# Tuning a minibinder against a DUF6314 protein

The target is a DUF6314 domain-containing protein from Rhodobacterales: MRVLSDFTGRWALSRRIVPVTGAEARFEGVAEWTLGGAYEERGVLSVQGQPPMQAERRYRWDADLSVYFEDGRFFHKVPPLGGETGHWCDPDQYDVVYDFGTWPRWQVSWQVLGPRKNYEMISDYSRE

The starting design is an 88-residue minibinder: MRKISIQAYEYKGKYFLVVVDRTGDEEDVNVFEEEKEELELLAGIVVDNIIGPSKKDSEEYQENENVGEKPPSKEDLKYIEEYEEENR

Modelled complex:
Amino acid sequence: MRVLSDFTGRWALSRRIVPVTGAEARFEGVAEWTLGGAYEERGVLSVQGQPPMQAERRYRWDADLSVYFEDGRFFHKVPPLGGETGHWCDPDQYDVVYDFGTWPRWQVSWQVLGPRKNYEMISDYSRE
Amino acid sequence: MRKISIQAYEYKGKYFLVVVDRTGDEEDVNVFEEEKEELELLAGIVVDNIIGPSKKDSEEYQENENVGEKPPSKEDLKYIEEYEEENR
Repeated sequence: MRVLSDFTGRWALSRRIVPVTGAEARFEGVAEWTLGGAYEERGVLSVQGQPPMQAERRYRWDADLSVYFEDGRFFHKVPPLGGETGHWCDPDQYDVVYDFGTWPRWQVSWQVLGPRKNYEMISDYSRE
Repeated sequence: MRKISIQAYEYKGKYFLVVVDRTGDEEDVNVFEEEKEELELLAGIVVDNIIGPSKKDSEEYQENENVGEKPPSKEDLKYIEEYEEENR
């Protein structure tokens, strides 16, 4: 069972993003949770055949493993034992799966479906 | 302050995504050319991964990415034309 303090500190983050059609993208970077639950990831997004772009995303996690956008709106709750969760962000559906089975290496997958979005994203976290 | 513009255009029968990332005095420009469907999907990936998922009623970036809704601005047209010169 995961608790917020299990995430505190820095993580290597590698991500593969696969649309239903078109070029794949990859992210490589670092994720960090502060002691208070502020999450930040920074790195580069590379689309095949194109120069890399700087990428960063920020969220806030609380003690219940609820995840919020920076403006305070709810995103999703992380199941403490891992498993499925999700978020409806009209008109897009984000289906999220947490896998803590290889802790401290762990994985999150997103399946994203909307009028102009149709992709899968797999994020691999490790302590290095 | 970082300011990001993500704009999708139809121009002369082609489709372009123009990403301009300005931080302080630095400016990084990426131009993508794809078929219409592939460009729309790419724009969604770029928004979600550069800025993050956004709610429909929330403004998380400075510009809009609707394909073909507006002609390129003067500045973005310059970037598109430079891209085409460099990729001949």

The binder lays a helix across the target's strands, meeting hydrophobic I17, L45 and V47 alongside Y94, Y119 and K117. The binder's own strands cover target M53. All structures and effects on binding here are computed, not measured. Each candidate mutates the current lead, the best binder so far.

## 1. E38M and I51V

Both sit in the helix, where E38 hydrogen-bonds to target T21 and I51 grazes target E56 and R57. The pair is predicted to weaken binding sharply. No reliable pose emerges, so losing the T21 bond is only a possible cause.

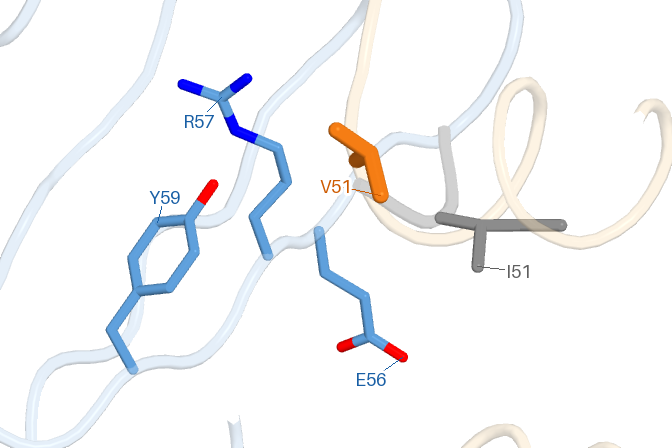
I51V overlaid on the earlier pose, with the old side chain gray, the new one orange, and target E56, R57 and Y59 blue. Dashes in these pictures mark polar contacts in a single prediction; the text follows the consensus of the predictions, so the two can differ.

## 2. I50T and S54G

Helix residue I50 rests on target L45 and A55, while loop residue S54 skims target C89. These mutations are predicted to strengthen binding, and both enter the current lead. T50 makes only light contact, but G54's backbone hydrogen-bonds to target R73, and binder N49 to target R15. The new bonds may outweigh the lost packing.

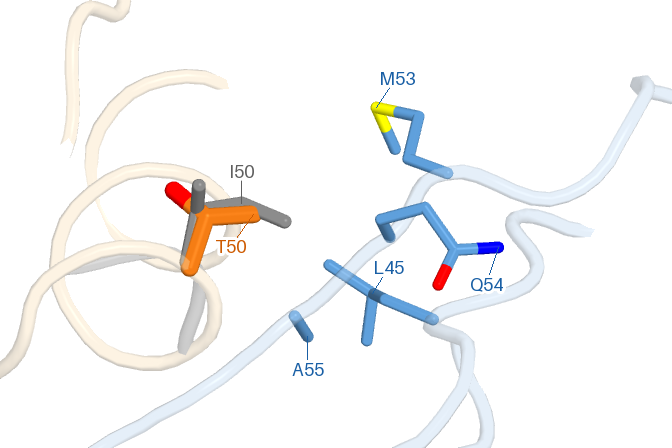
I50T beside target L45, M53, Q54 and A55.

## 3. R2L and N64D

Loop residue R2 contacts target E56 and hydrogen-bonds to target Q54's backbone; strand residue N64 has no steady partner. Binding is predicted to weaken. Neither replacement keeps contact with the target, suggesting that arginine's long polar reach is missed.

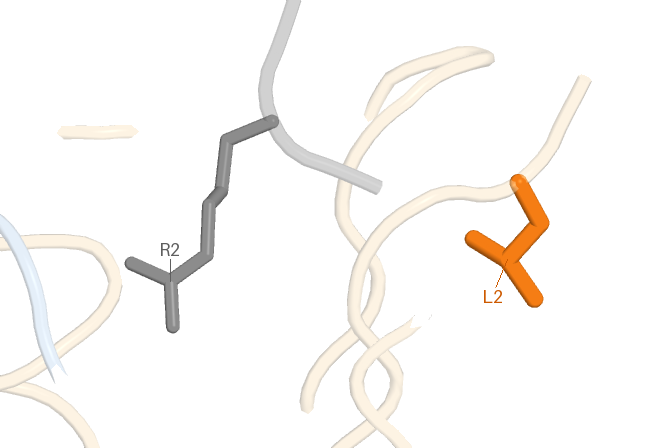
R2L, with the old binder overlaid on the new pose and no target residue close enough to draw.

## 4. E37I and D48P

In the helix, E37 touches target T21, while D48 hydrogen-bonds to target R57, Y94 and Y119 and pairs with K117. This candidate is predicted to weaken binding greatly, and its placement is uncertain. Proline removes the carboxylate and probably distorts the helix.

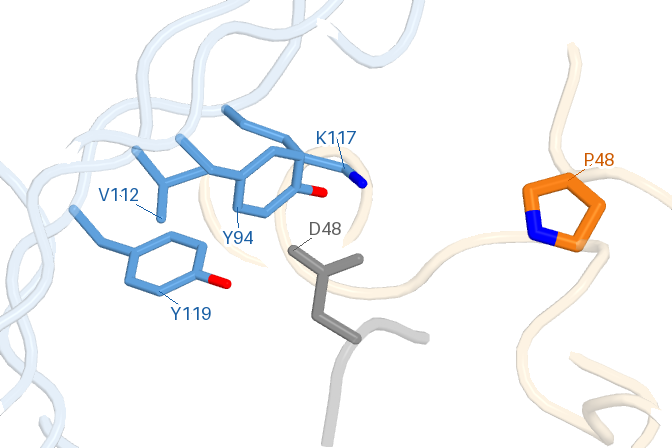
D48P overlaid on the earlier pose, near target Y94, K117 and Y119.

## 5. L41N and G54S

Helix residue L41 lies against target T21 and K117, and G54 bonds to target R73. Predicted binding stays about the same, so neither mutation is kept. N41 hydrogen-bonds to the target backbone at T21 and N118, and S54 still bonds to R73. Binder D48 loses its salt bridge, perhaps offsetting any gain.

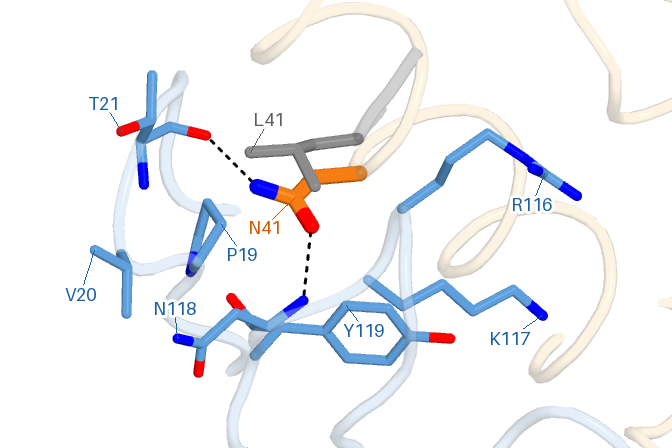
L41N among target P19, T21, N118 and Y119.

## 6. L41N and T50Q

L41 again starts against target T21 and K117, while T50 only brushes target L45 and Q54 through E56. The combination is predicted to strengthen binding and becomes the current lead. N41 repeats its bonds, and Q50 adds one to target Q54's backbone. Compared with candidate 5, either glutamine helps or serine had masked a benefit of N41.

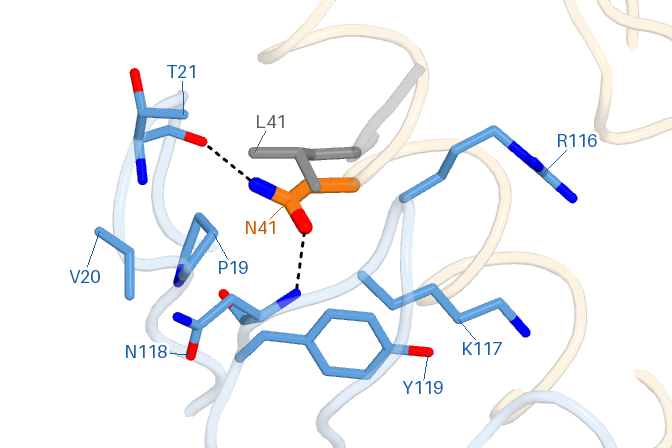
L41N with target T21, K117, N118 and Y119.

## 7. D48L and E65D

D48 hydrogen-bonds to target Y94 and Y119, and loop residue E65 forms a salt bridge with target K117. Together, the mutations are predicted to weaken binding. D65 keeps the bridge, while L48 trades the tyrosine bonds for hydrophobic contact with target W110, Y119 and M121, apparently a poor exchange.

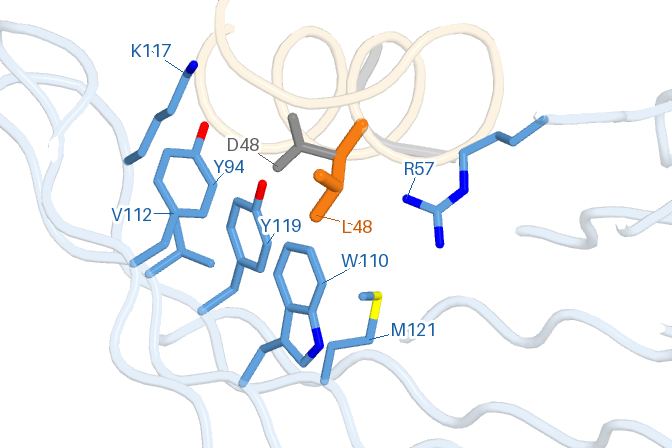
D48L among target Y94, W110, Y119 and M121.

## 8. V31R and N49I

Strand residue V31 scarcely reaches target Q50; helix residue N49 bonds to target R15 and touches L45. Binding is predicted to weaken severely, with no dependable pose. Isoleucine's side chain cannot hydrogen-bond, which may matter, though the added arginine could also be responsible.

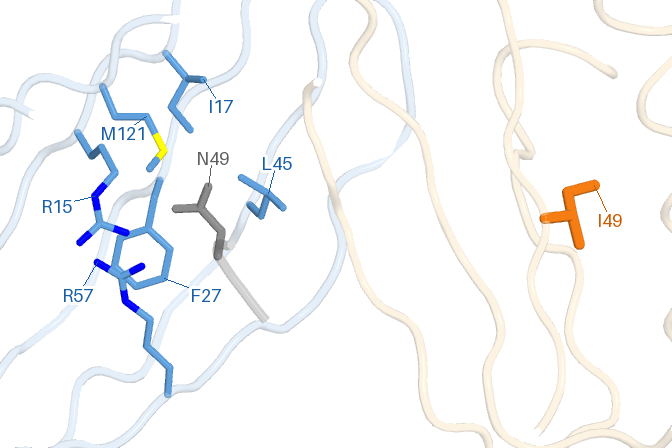
N49I overlaid on the earlier pose, near target R15, I17 and L45.

## 9. N41T and N66W

N41 bonds to the target backbone at T21 and N118, and loop residue N66 to target R116. Replacing both is predicted to weaken binding. T41 merely rests on target P19 and W66 grazes R116, so the missing hydrogen bonds are a likely cause.

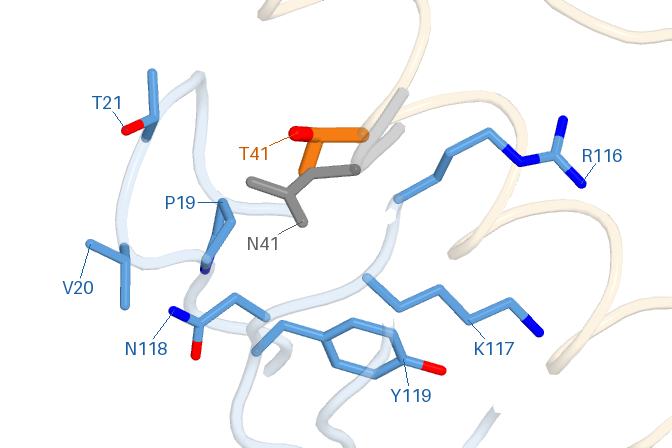
N41T near target P19, T21 and N118.

## 10. N41W and N49Y

N41 holds the target backbone, while N49 bonds to target R15. These aromatics are predicted to weaken binding substantially. Y49 keeps an R15 bond and gains contacts, but W41 loses the backbone bonds and binder E38 leaves target T21. The bulky rings may unseat the helix.

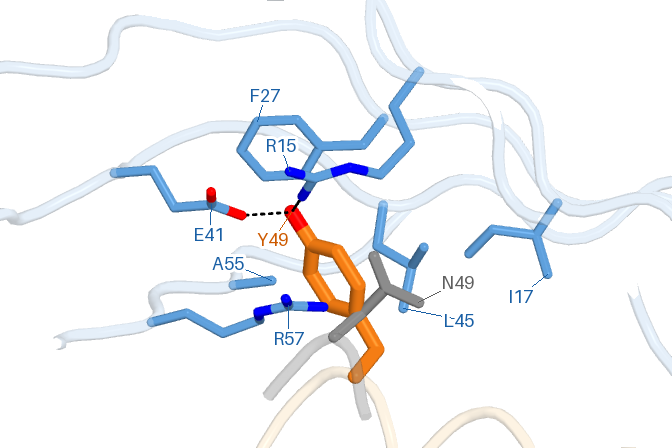
N49Y among target R15, F27, E41 and L45.

## 11. I45Y and Q50K

Helix residue I45 covers target I17, P19 and Y119, and binder Q50 bonds to target Q54's backbone. Binding is predicted to strengthen, and both mutations join the current lead. Y45 keeps that packing, reaches target A25 and hydrogen-bonds to target A23's backbone. K50 retains the Q54 bond and pairs backbone to backbone with target E56. Tyrosine seems suited to a greasy patch with a polar edge, though either mutation could carry the gain.

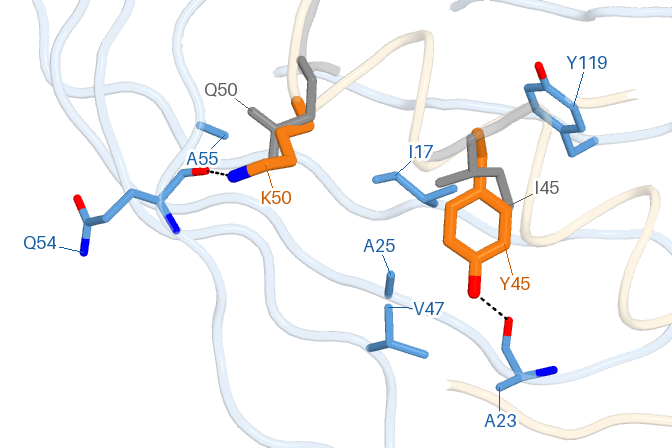
I45Y and Q50K with target I17, A23, A25 and Q54.

## 12. N49E and N66L

N49 and N66 hydrogen-bond to target R15 and R116, respectively. This pair is predicted to weaken binding. E49 forms salt bridges with target R15 and R57 but approaches target E41, while L66 loses contact. Repulsion from E41 or the lost R116 bond may outweigh the bridges.

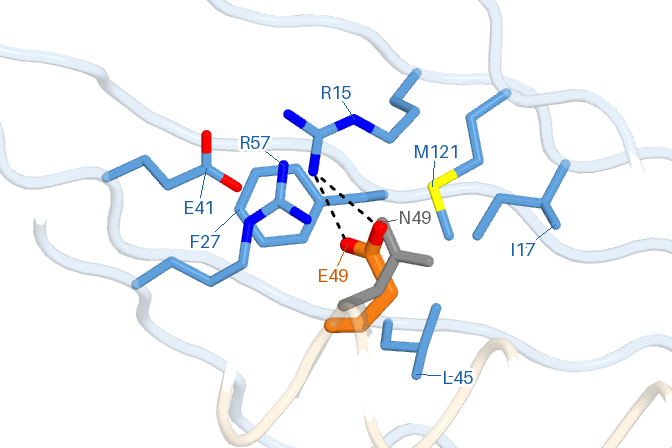
N49E near target R15, E41 and R57.

## 13. E40D and G44Y

Along the helix, E40 leans on target R116 and G44's backbone bonds to target Y119. The mutations are predicted to weaken binding. D40 gains a salt bridge to R116 and Y44 meets target K117, but position 44's backbone bond disappears, as does binder D48's bond to target Y94. The ring may prevent a close approach.

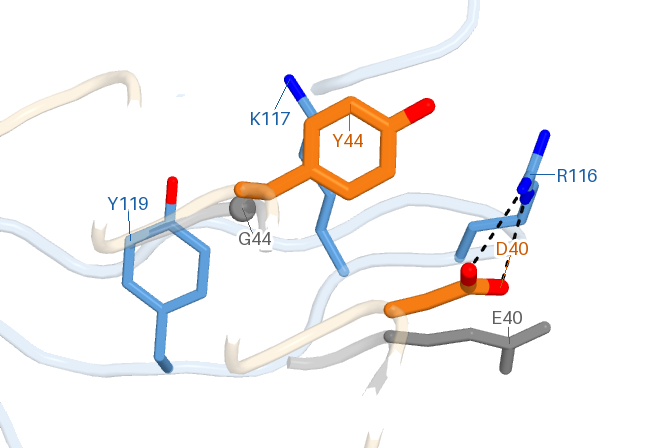
G44Y and E40D beside target R116, K117 and Y119.

## 14. N49Q and K50M

N49 bonds to target R15, and K50 to the target backbone at Q54 and E56. Here binding is predicted to weaken. Q49 preserves asparagine's contacts, whereas M50 gives up its bonds to lie on target M53, making methionine the likelier cause.

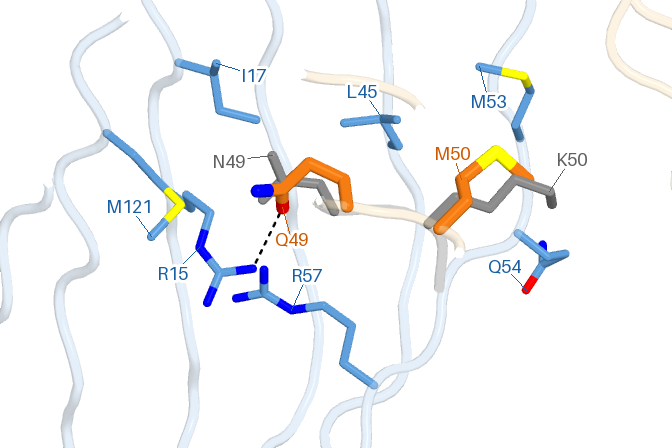
N49Q and K50M with target R15, L45, M53 and Q54.

## 15. N30I and K50H

Strand residue N30 touches target M53, while K50 engages target Q54 through E56. The candidate is predicted to weaken binding. I30 adds contact with target P51, and H50 keeps the Q54 bond but not the E56 bond. Binder V19 and V46 also slip off M53, which may contribute.

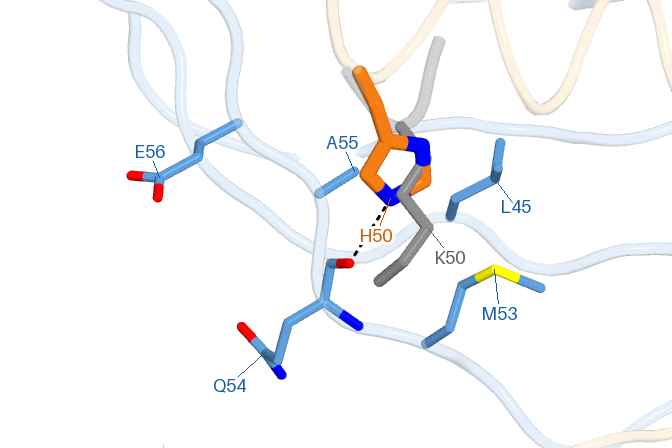
K50H beside target M53, Q54, A55 and E56.

## 16. P53I and G54S

In the binder loop, P53 rests on target Y94 and G54 bonds to target R73. Predicted binding is essentially unchanged, and the current lead stays. I53 adds target Y59, F75 and W110 as partners, and S54 adds target F69 and H87. These richer contacts do not explain the flat result.

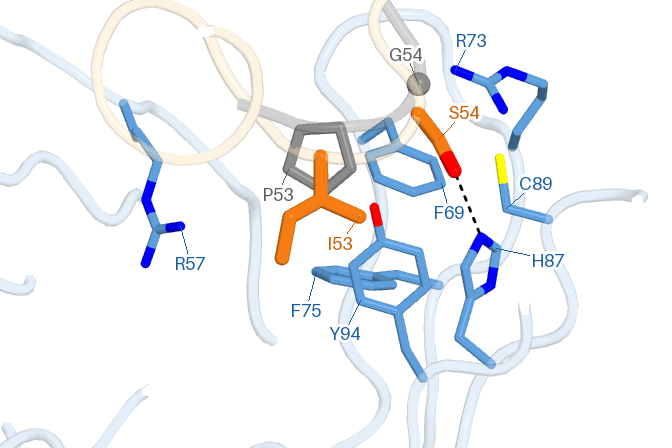
P53I and G54S among target F69, R73, F75, H87 and Y94.

## 17. D21R and N30D

On the binder's strands, D21 lightly contacts target Q54 and N30 sits on target M53. The pair is predicted to weaken binding markedly. R21 gains a salt bridge with target E56, but binder K50 loses its backbone bond there. D30 now holds a charge against hydrophobic M53, which may also be costly.

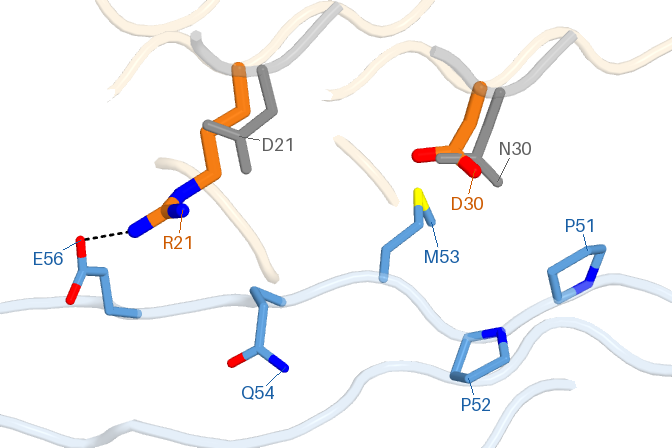
N30D and D21R near target M53, Q54 and E56.

## What this target wants

Candidate 11 is the best design overall: MRKISIQAYEYKGKYFLVVVDRTGDEEDVNVFEEEKEELENLAGYVVDNKIGPGKKDSEEYQENENVGEKPPSKEDLKYIEEYEEENR

Relative to the start, it carries L41N, I45Y, I50K and S54G, which together are predicted to strengthen binding greatly.

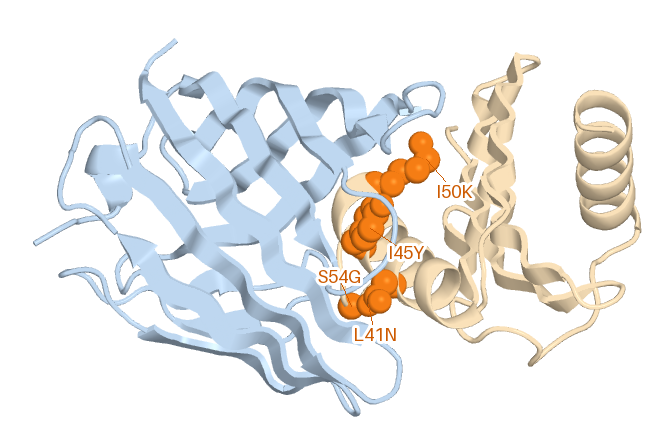
The final complex, with the target pale blue, the binder pale orange and side chains that differ from the start as orange spheres.

The predictions favor a helix that combines hydrophobic packing with well-placed hydrogen bonds. Binder Y45 covers target I17 and P19, while binder V19, F32, L42 and V46 cover the patch around target V47 and M53. Compact polar side chains suit binder positions 41, 48 and 49: asparagine for the target backbone, aspartate for the target tyrosines, and asparagine for target R15. The favored binder also has lysine at 50 along the target strand, glycine at 44 and 54, and polar R2 and N66 at the margins.

Because the mutations come in pairs, lessons about single positions remain inferences. Still, the predictions argue against proline or leucine at binder position 48, large rings at 41, 44 or 49, and a negative charge against target M53. Above all, they disfavor trading existing hydrogen bonds for hydrophobic bulk.